# Mutating a minibinder against a PqqD family protein

A phenylalanine on a β-strand marks one side of this site, which continues across neighbouring strands to a proline-rich loop. The target is a PqqD family protein from Microbacterium esteraromaticum, and the binder is an 83-residue minibinder.

Target sequence: MSDTLHPHPLCGVFDDGAELYVARLPDGPILALDEVSALIWRSAAYGSRADVVARVVEATGEAPEAVRPYIDAFLDDLVSRGLLVVTPGV

Starting binder: MEGLSDKEKADLYVLKLIYFTRLYMILKKKGDEKKAKKVEAKIEEILEALEELEAYEEAMKKFVELAERILKKPGGLERYGAR

Modelled complex:
């Protein structure tokens, strides 16, 4: 059973192609995500942690084991900030 | 915004207006006019959507109430994605 993630409904998003700006609405800190972090965010839109790892591995060429701890910590932080929501698997 | 009533949509748009206005102010202060113009276009899209919902006047009242607290301290950008 795999949990999935999606943007919190009260999350503001602006994507200008180069950077991605996200914040918990209306007054949360506005985060400017770099290129890899933006990929993680976009991959987490209605996907599992495994989906995110696969996308990052595909983009970077790194081994899954090398990037998974970073990705997990990053996703946990976004959940803790109220920017992503985890939907439990059945 | 699937599944939201027109009132719920308008309320969400007010929150987004605050967010985009904060981002606009930060980008203008940094001198990033190109990105600021793109954000302004998003603001215009939201205002048009509120007009279509016939909710513009009510939304602007709520926006002013929130703006008095939030836009005095719009904050800055937090760089995220350390290696």
């Amino acid at each position: 059973m795999s949990d999935t993630l999606h943007p919190h409904p009260l999350c503001g998003v602006f994507d200008d192609g180069a950077e991605l700006y996200v914040a918990r609405l209306p007054d949360g800190p506005i985060l400017a995500l770099d290129e890899v972090s933006a990929l993680i965010w976009r991959s987490a839109a209605y996907g599992s942690r495994a989906d995110v790892v696969a996308r990052v591995v595909e983009a970077t060429g790194e081994a899954p084991e090398a990037v998974r701890p970073y990705i997990d910590a990053f996703l946990d932080d976004l959940v803790s900030r109220g920017l992503l929501v985890v939907t439990p698997g059945v | 915004m699937e599944g939201l009533s027109d009132k719920e949509k308008a309320d969400l748009y007010v929150l987004k207006l605050i967010y985009f206005t904060r981002l606009y102010m930060i980008l203008k202060k940094k001198g990033d006019e190109k990105k600021a113009k793109k954000v302004e276009a998003k603001i215009e899209e939201i205002l048009e959507a509120l007009e279509e919902l016939e909710a513009y006047e009510e939304a602007m009242k709520k926006f002013v109430e929130l703006a008095e607290r939030i836009l005095k301290k719009p904050g800055g950008l937090e760089r995220y994605g350390a290696r």

All structures and outcomes here are computed predictions, plausible but untested by experiment. Each trial mutates the current lead, initially the starting binder, and is compared with it.

## Trial 1: L12Y

Problem: Leu12, in the binder's first helix, grazes the target's Pro9, Leu10 and Leu25. How does tyrosine fare here?

Solution: It underperforms in silico and is dropped. Tyr12 brushes only Pro9, and binder Ile18 loses target Pro26. The larger ring may fit this edge poorly.

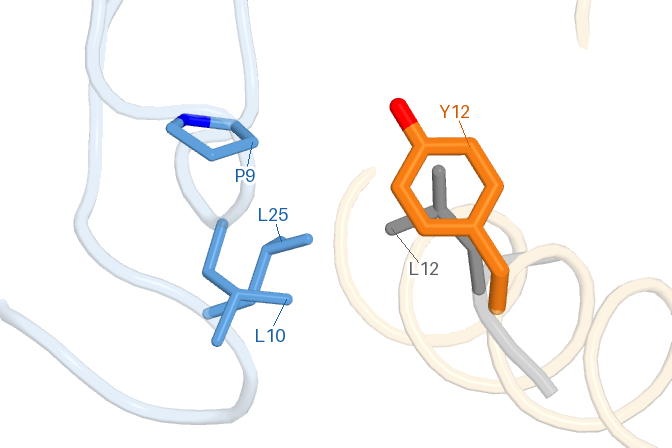
L12Y near target Pro9, Leu10 and Leu25, with the old side chain gray, the new one orange and target residues blue. Only one of the repeated predictions is pictured each time, with dashes for its possible hydrogen bonds; some don't hold up in repeat predictions, and the text doesn't count them.

## Trial 2: Y19F/K29R

Problem: In the first helix, Tyr19 lies against target Gly12, Val13, Ala23, Leu25 and Ile30 and hydrogen-bonds to the backbone of Tyr21. Lys29 has no lasting target contact. What do phenylalanine and arginine do?

Solution: The pair is predicted to stabilize the complex and becomes the current lead. Phe19 gives up the hydrogen bond, keeps the other contacts and adds target Phe14, while Arg29 stays clear. This greasy patch may prefer a ring without a hydroxyl, though neither mutation is tested alone.

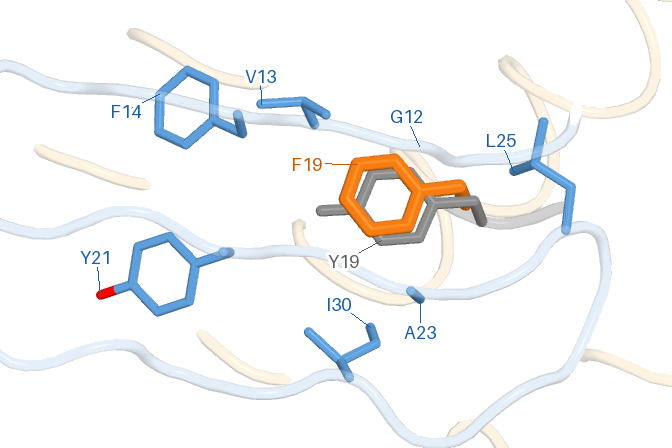
Y19F among target Gly12, Val13, Phe14, Tyr21, Ala23, Leu25 and Ile30.

## Trial 3: R22Q

Problem: Arg22, in the first helix, hydrogen-bonds to the backbone of target Pro26 and Gly28 and touches Asp27 and Ile30. What follows from glutamine?

Solution: The mutation is predicted to destabilize the complex and is discarded. Gln22 retains only Ile30. It is probably too short to reach the loop carbonyls that arginine engages.

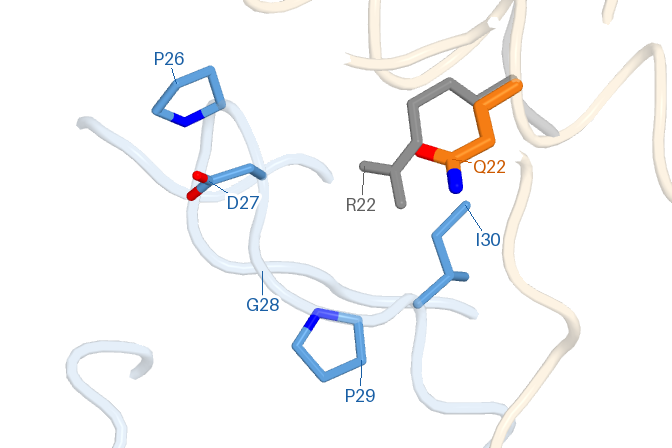
R22Q beside the target loop from Pro26 to Ile30.

## Trial 4: K38W/L77V

Problem: Lys38, in the second helix, rests on target Phe14. Leu77, in the loop before the binder's strand, meets target Tyr21 and Ile30. How do tryptophan and valine compare?

Solution: Together they underperform in silico, so the lead stands. Both keep the old contacts, Trp38 adding target Asp16 and Val77 adding Ala32. However, the binder's Glu78 loses target Pro29, and its Tyr80 loses a backbone hydrogen bond to Ser37. The strand may sit less well.

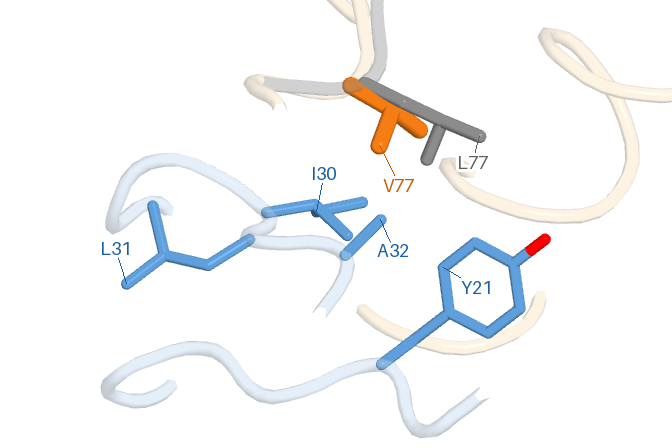
L77V with target Tyr21, Ile30, Leu31 and Ala32.

## Trial 5: F19Q/A82G

Problem: Phe19 covers the target's hydrophobic patch. Ala82, in the binder's tail, touches target Tyr70 and Phe74 and makes backbone hydrogen bonds to Ser37 and Tyr70. What happens with glutamine and glycine?

Solution: This variant is predicted to destabilize the complex severely and is rejected. Gln19 hydrogen-bonds to the target's Gly12 backbone but loses Val13, Phe14 and Ile30. Gly82 trades its contacts for a backbone bond to target Asp34. Lost nonpolar packing at either position could be responsible.

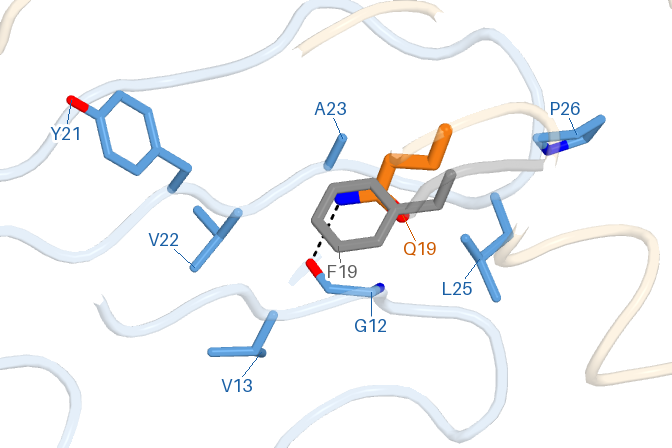
F19Q near target Gly12, Val13, Ala23 and Leu25.

## Trial 6: K16G

Problem: Lys16, in the first helix, only skims target Leu25. What is the effect of glycine?

Solution: The design underperforms in silico and is set aside. Gly16 still skims Leu25, but binder Ile18 loses target Pro26 and binder Lys38 loses Phe14. Glycine's flexibility may loosen the helix.

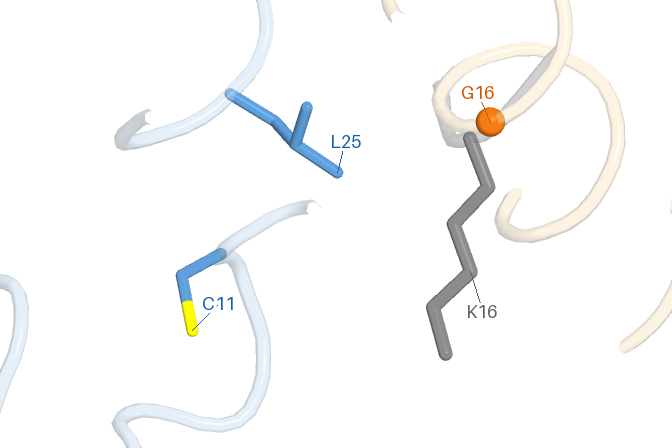
K16G near target Cys11 and Leu25.

## Trial 7: L15D

Problem: Leu15, in the first helix, nestles against target Leu25 and Pro26. How does aspartate do?

Solution: It is predicted to destabilize the complex and is not kept. Asp15 reaches the same residues, but burying a carboxylate against nonpolar side chains probably costs hydration without compensation.

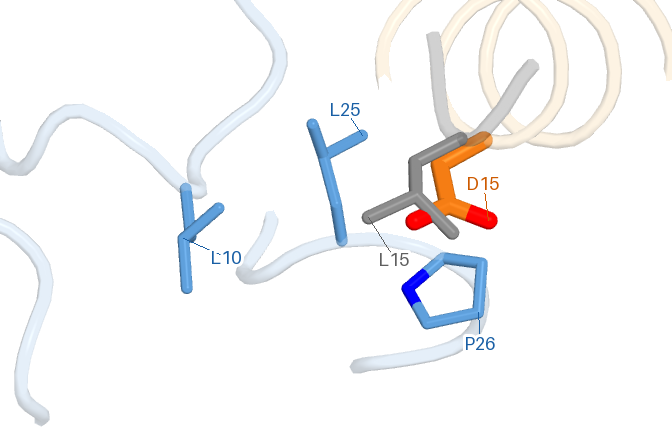
L15D with target Leu10, Leu25 and Pro26.

## Trial 8: I26L/K38W

Problem: Ile26, in the first helix, brushes target Ile30, and Lys38 rests on target Phe14. What comes of leucine and tryptophan?

Solution: The current lead stays, as the pair underperforms in silico. Leu26 still brushes Ile30 and Trp38 again adds target Asp16, while binder Phe19 loses Phe14. Tryptophan has now featured in two setbacks, which casts suspicion on it without isolating it.

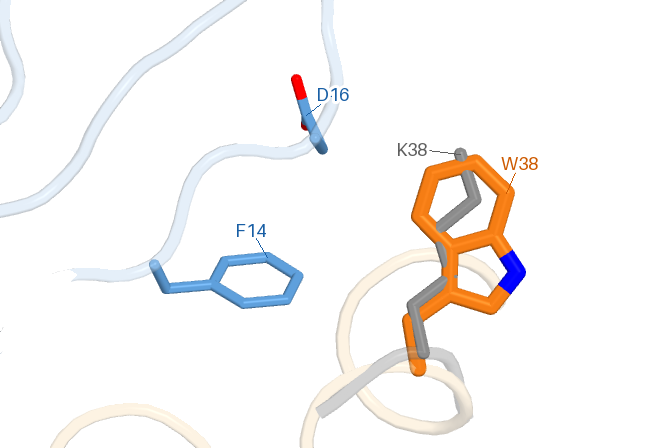
K38W beside target Phe14 and Asp16.

## Trial 9: L15M/I18H

Problem: Leu15 touches target Leu25 and Pro26, and Ile18, one helical turn along, also meets Pro26. How do methionine and histidine fare?

Solution: They are predicted to destabilize the complex and are dropped. Met15 keeps leucine's contacts, while His18 hydrogen-bonds to the Pro26 backbone and touches target Asp27. The binder's Arg22 and Ile70 both lose Asp27, and Ile70 also loses Pro26, suggesting a disturbed fit around the loop.

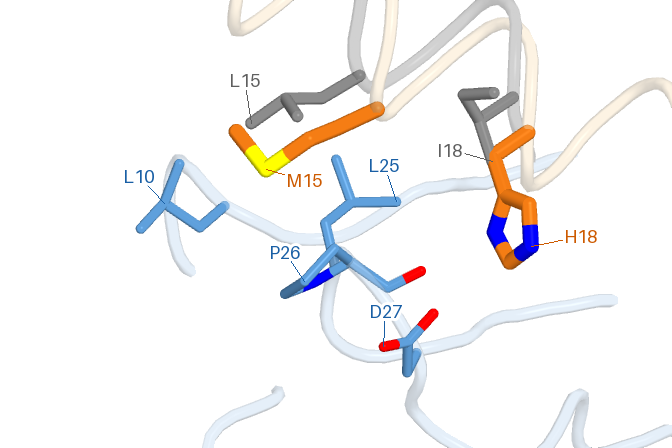
L15M/I18H with target Leu10, Leu25, Pro26 and Asp27.

## Trial 10: G81E

Problem: Gly81, just past the binder's strand, lightly touches target Asp34, Ser37, Tyr70 and Phe74. What does glutamate do?

Solution: It performs about the same in silico, and the lead is retained. Glu81 makes no lasting contact and may simply face solvent. Binder Tyr80 loses target Leu31, Ser37 and Leu78 at no evident cost.

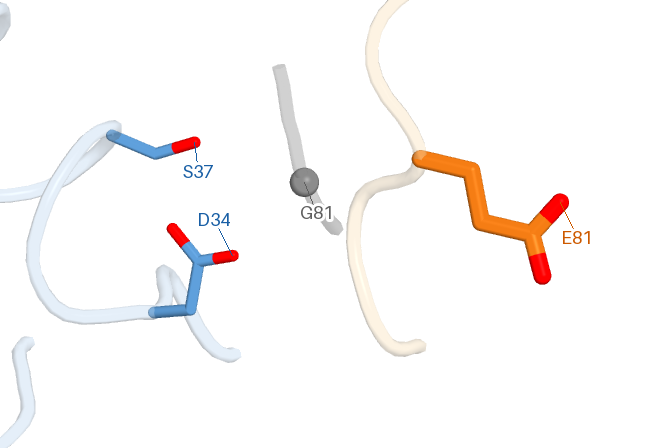
G81E near target Asp34 and Ser37.

## Trial 11: K30E

Problem: Lys30, in the binder's first helix, has no lasting target contact. What does reversing its charge do?

Solution: The mutant outperforms the current lead in silico and replaces it. Glu30 makes no lasting contact either. Elsewhere, binder Phe19 trades target Phe14 for Val22, binder Leu77 gains Ala32, and binder Glu78 forms a salt bridge with Arg81, while binder Tyr80 loses Ser37 and Leu78. These shifts offer no clear explanation, though less positive charge may suit the lysine-rich binder.

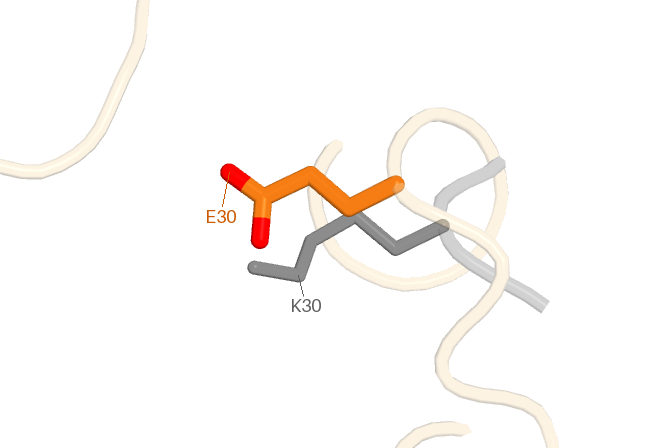
K30E, with no target residue close enough to be drawn.

## Trial 12: L12G

Problem: Leu12 sits lightly against target Pro9, Leu10 and Leu25. What happens with glycine?

Solution: Predicted to destabilize the complex, the mutation is discarded. Gly12 has no lasting contact, and binder Ile18 and Arg22 lose their interactions with target Pro26. Since tyrosine also fell short, a medium-sized helix former probably suits this position.

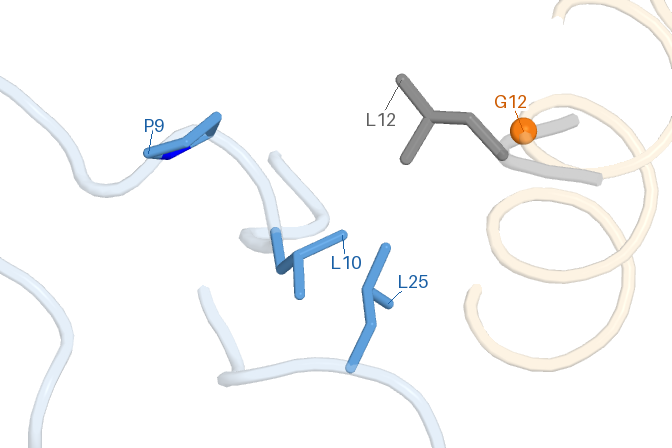
L12G near target Pro9, Leu10 and Leu25.

## Trial 13: G76V/L77W

Problem: In the loop before the binder's strand, Gly76 grazes target Ile30, and Leu77 contacts Tyr21, Ile30 and Ala32. How do valine and tryptophan compare?

Solution: They underperform in silico and are not adopted. Val76 still grazes Ile30, but Trp77 loses it, and binder Glu78 loses target Pro29. Either the bulky indole or the loss of glycine's flexibility could misalign the loop.

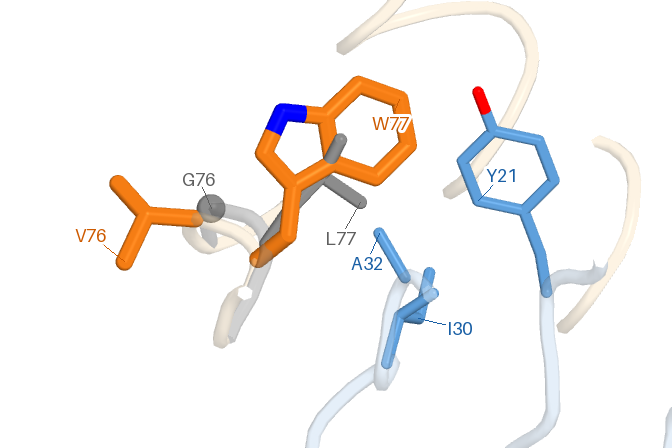
G76V/L77W with target Tyr21, Ile30 and Ala32.

## Trial 14: L15V/L23I

Problem: Leu15 meets target Leu25 and Pro26, while Leu23, also in the first helix, meets Phe14, Tyr21 and Ile30. What follows from valine and isoleucine?

Solution: The pair is predicted to destabilize the complex, leaving the lead unchanged. Both keep their partners, but binder Phe19 trades target Ile30 for Phe14, and binder Lys35 no longer lies against Tyr21. These β-branched residues favor helices less than leucine does and may alter the packing.

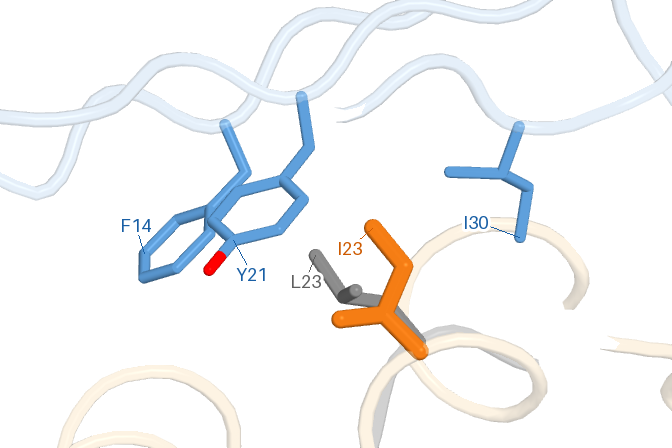
L23I among target Phe14, Tyr21 and Ile30.

## Trial 15: F20S

Problem: Phe20, in the first helix, leans on target Phe14. How does serine fare?

Solution: It underperforms in silico and is rejected. Ser20 has no lasting target contact, probably being too small and polar to cover the Phe14 ring.

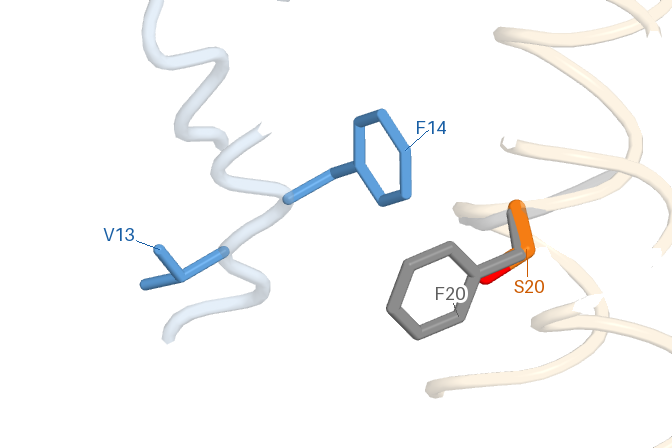
F20S near target Val13 and Phe14.

## Trial 16: F20I/L77R

Problem: Phe20 contacts target Phe14, and Leu77 contacts target Tyr21, Ile30 and Ala32. What do isoleucine and arginine do?

Solution: The combination is predicted to destabilize the complex and is dropped. Ile20 keeps Phe14. Arg77 exchanges its nonpolar contacts for a hydrogen bond to Tyr21, while binder Lys35 loses its own bond to that residue. The exchange looks unfavorable, although Ile20 may share the blame.

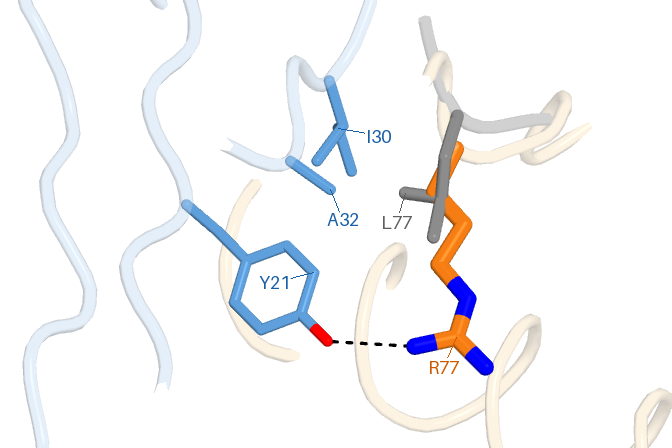
L77R with target Tyr21, Ile30 and Ala32.

## Trial 17: R22M

Problem: Arg22 hydrogen-bonds to the backbone of target Pro26 and Gly28 and touches Asp27 and Ile30. How does methionine compare?

Solution: It underperforms by a wide margin in silico and is discarded. Like glutamine, Met22 keeps only Ile30. Methionine cannot donate a side-chain hydrogen bond, which may leave the loop carbonyls even less satisfied.

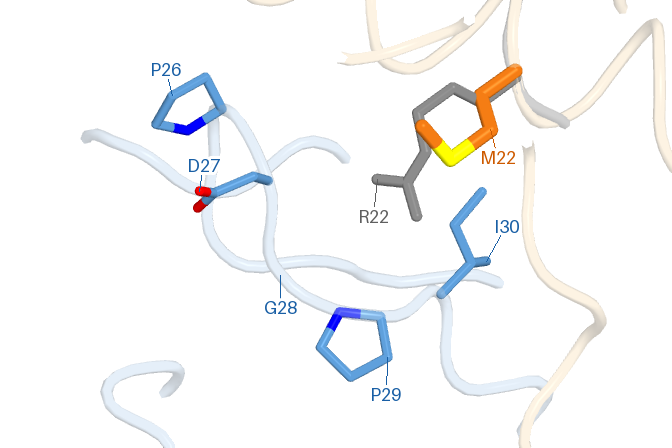
R22M beside the target loop from Pro26 to Ile30.

## Trial 18: L27A

Problem: Leu27, in the first helix, just reaches target Tyr21. What is the effect of alanine?

Solution: Predicted stability is essentially unchanged, and the lead stays. Ala27 has no lasting contact. Binder Lys35 loses its salt bridges to target Asp16 and Glu19, while binder Lys38 gains contact with Asp16, so this edge may accept alternative arrangements.

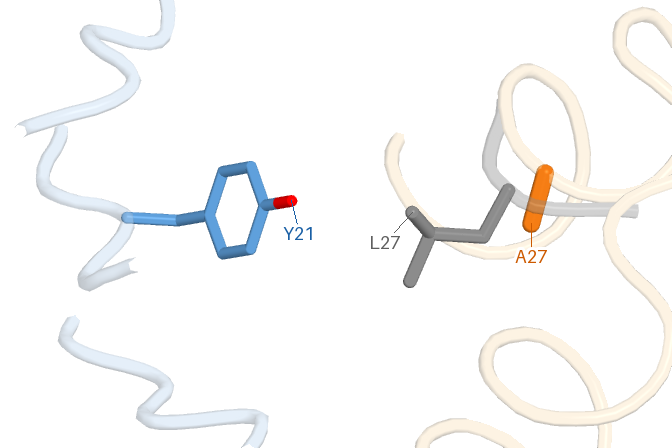
L27A near target Tyr21.

## Trial 19: K16M/R22L

Problem: Lys16 skims target Cys11 and Leu25, and Arg22 bonds to the backbone of target Pro26 and Gly28. What comes of methionine and leucine?

Solution: The pair is predicted to destabilize the complex greatly and is not kept. Met16 skims only Leu25, and Leu22 touches only Ile30. Given the single mutations at position 22, the missing hydrogen bonds are the likely cause, though Met16 may contribute.

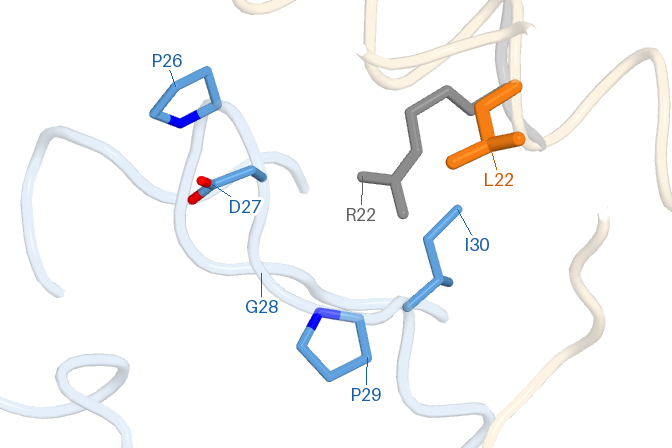
R22L beside the target loop from Pro26 to Ile30.

## The final design

The best design, from trial 11, carries Y19F/K29R/K30E. It far outperforms the starting binder in silico, and its interface is predicted with confidence.

Final binder: MEGLSDKEKADLYVLKLIFFTRLYMILKREGDEKKAKKVEAKIEEILEALEELEAYEEAMKKFVELAERILKKPGGLERYGAR

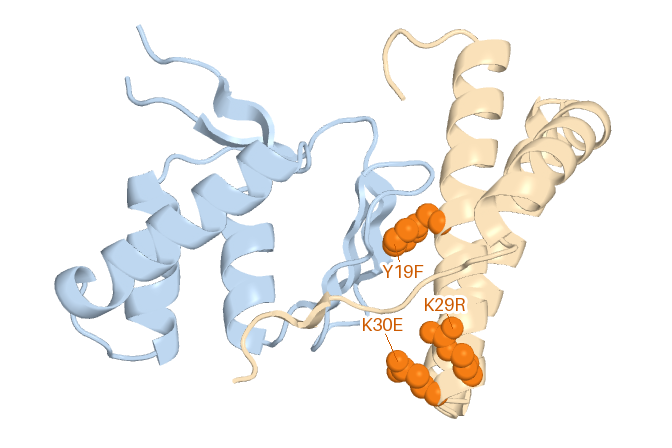
The final complex, with the target pale blue, the binder pale orange and side chains that differ from the start as orange spheres.

## What this target wants

The predictions favor a hydrophobic first helix. Phenylalanine at binder position 19 covers the patch around target Val13, Ala23, Leu25 and Ile30. The binder's Leu15 and Ile18 meet target Pro26, while its Phe20 and Leu23 meet target Phe14. The clearest preference is for arginine at binder position 22, which hydrogen-bonds to the backbone of target Pro26 and Gly28.

Leucine at binder position 77 fits against target Tyr21, Ile30 and Ala32. Beside it, binder Glu78 and Tyr80 pair with the target backbone from Ile30 to Asp34, and binder Lys35 and Arg69 supply salt bridges to target acids, although none of these four is mutated. Away from the interface, glutamate is favored over lysine at binder position 30.

The predictions disfavor replacing binder Arg22, putting glycine at 12 or 16 or tyrosine at 12, and placing aspartate at 15 or serine at 20. Glutamine at 19, tryptophan at 38 and replacements for Leu77 also look unpromising, though each appears only alongside another mutation.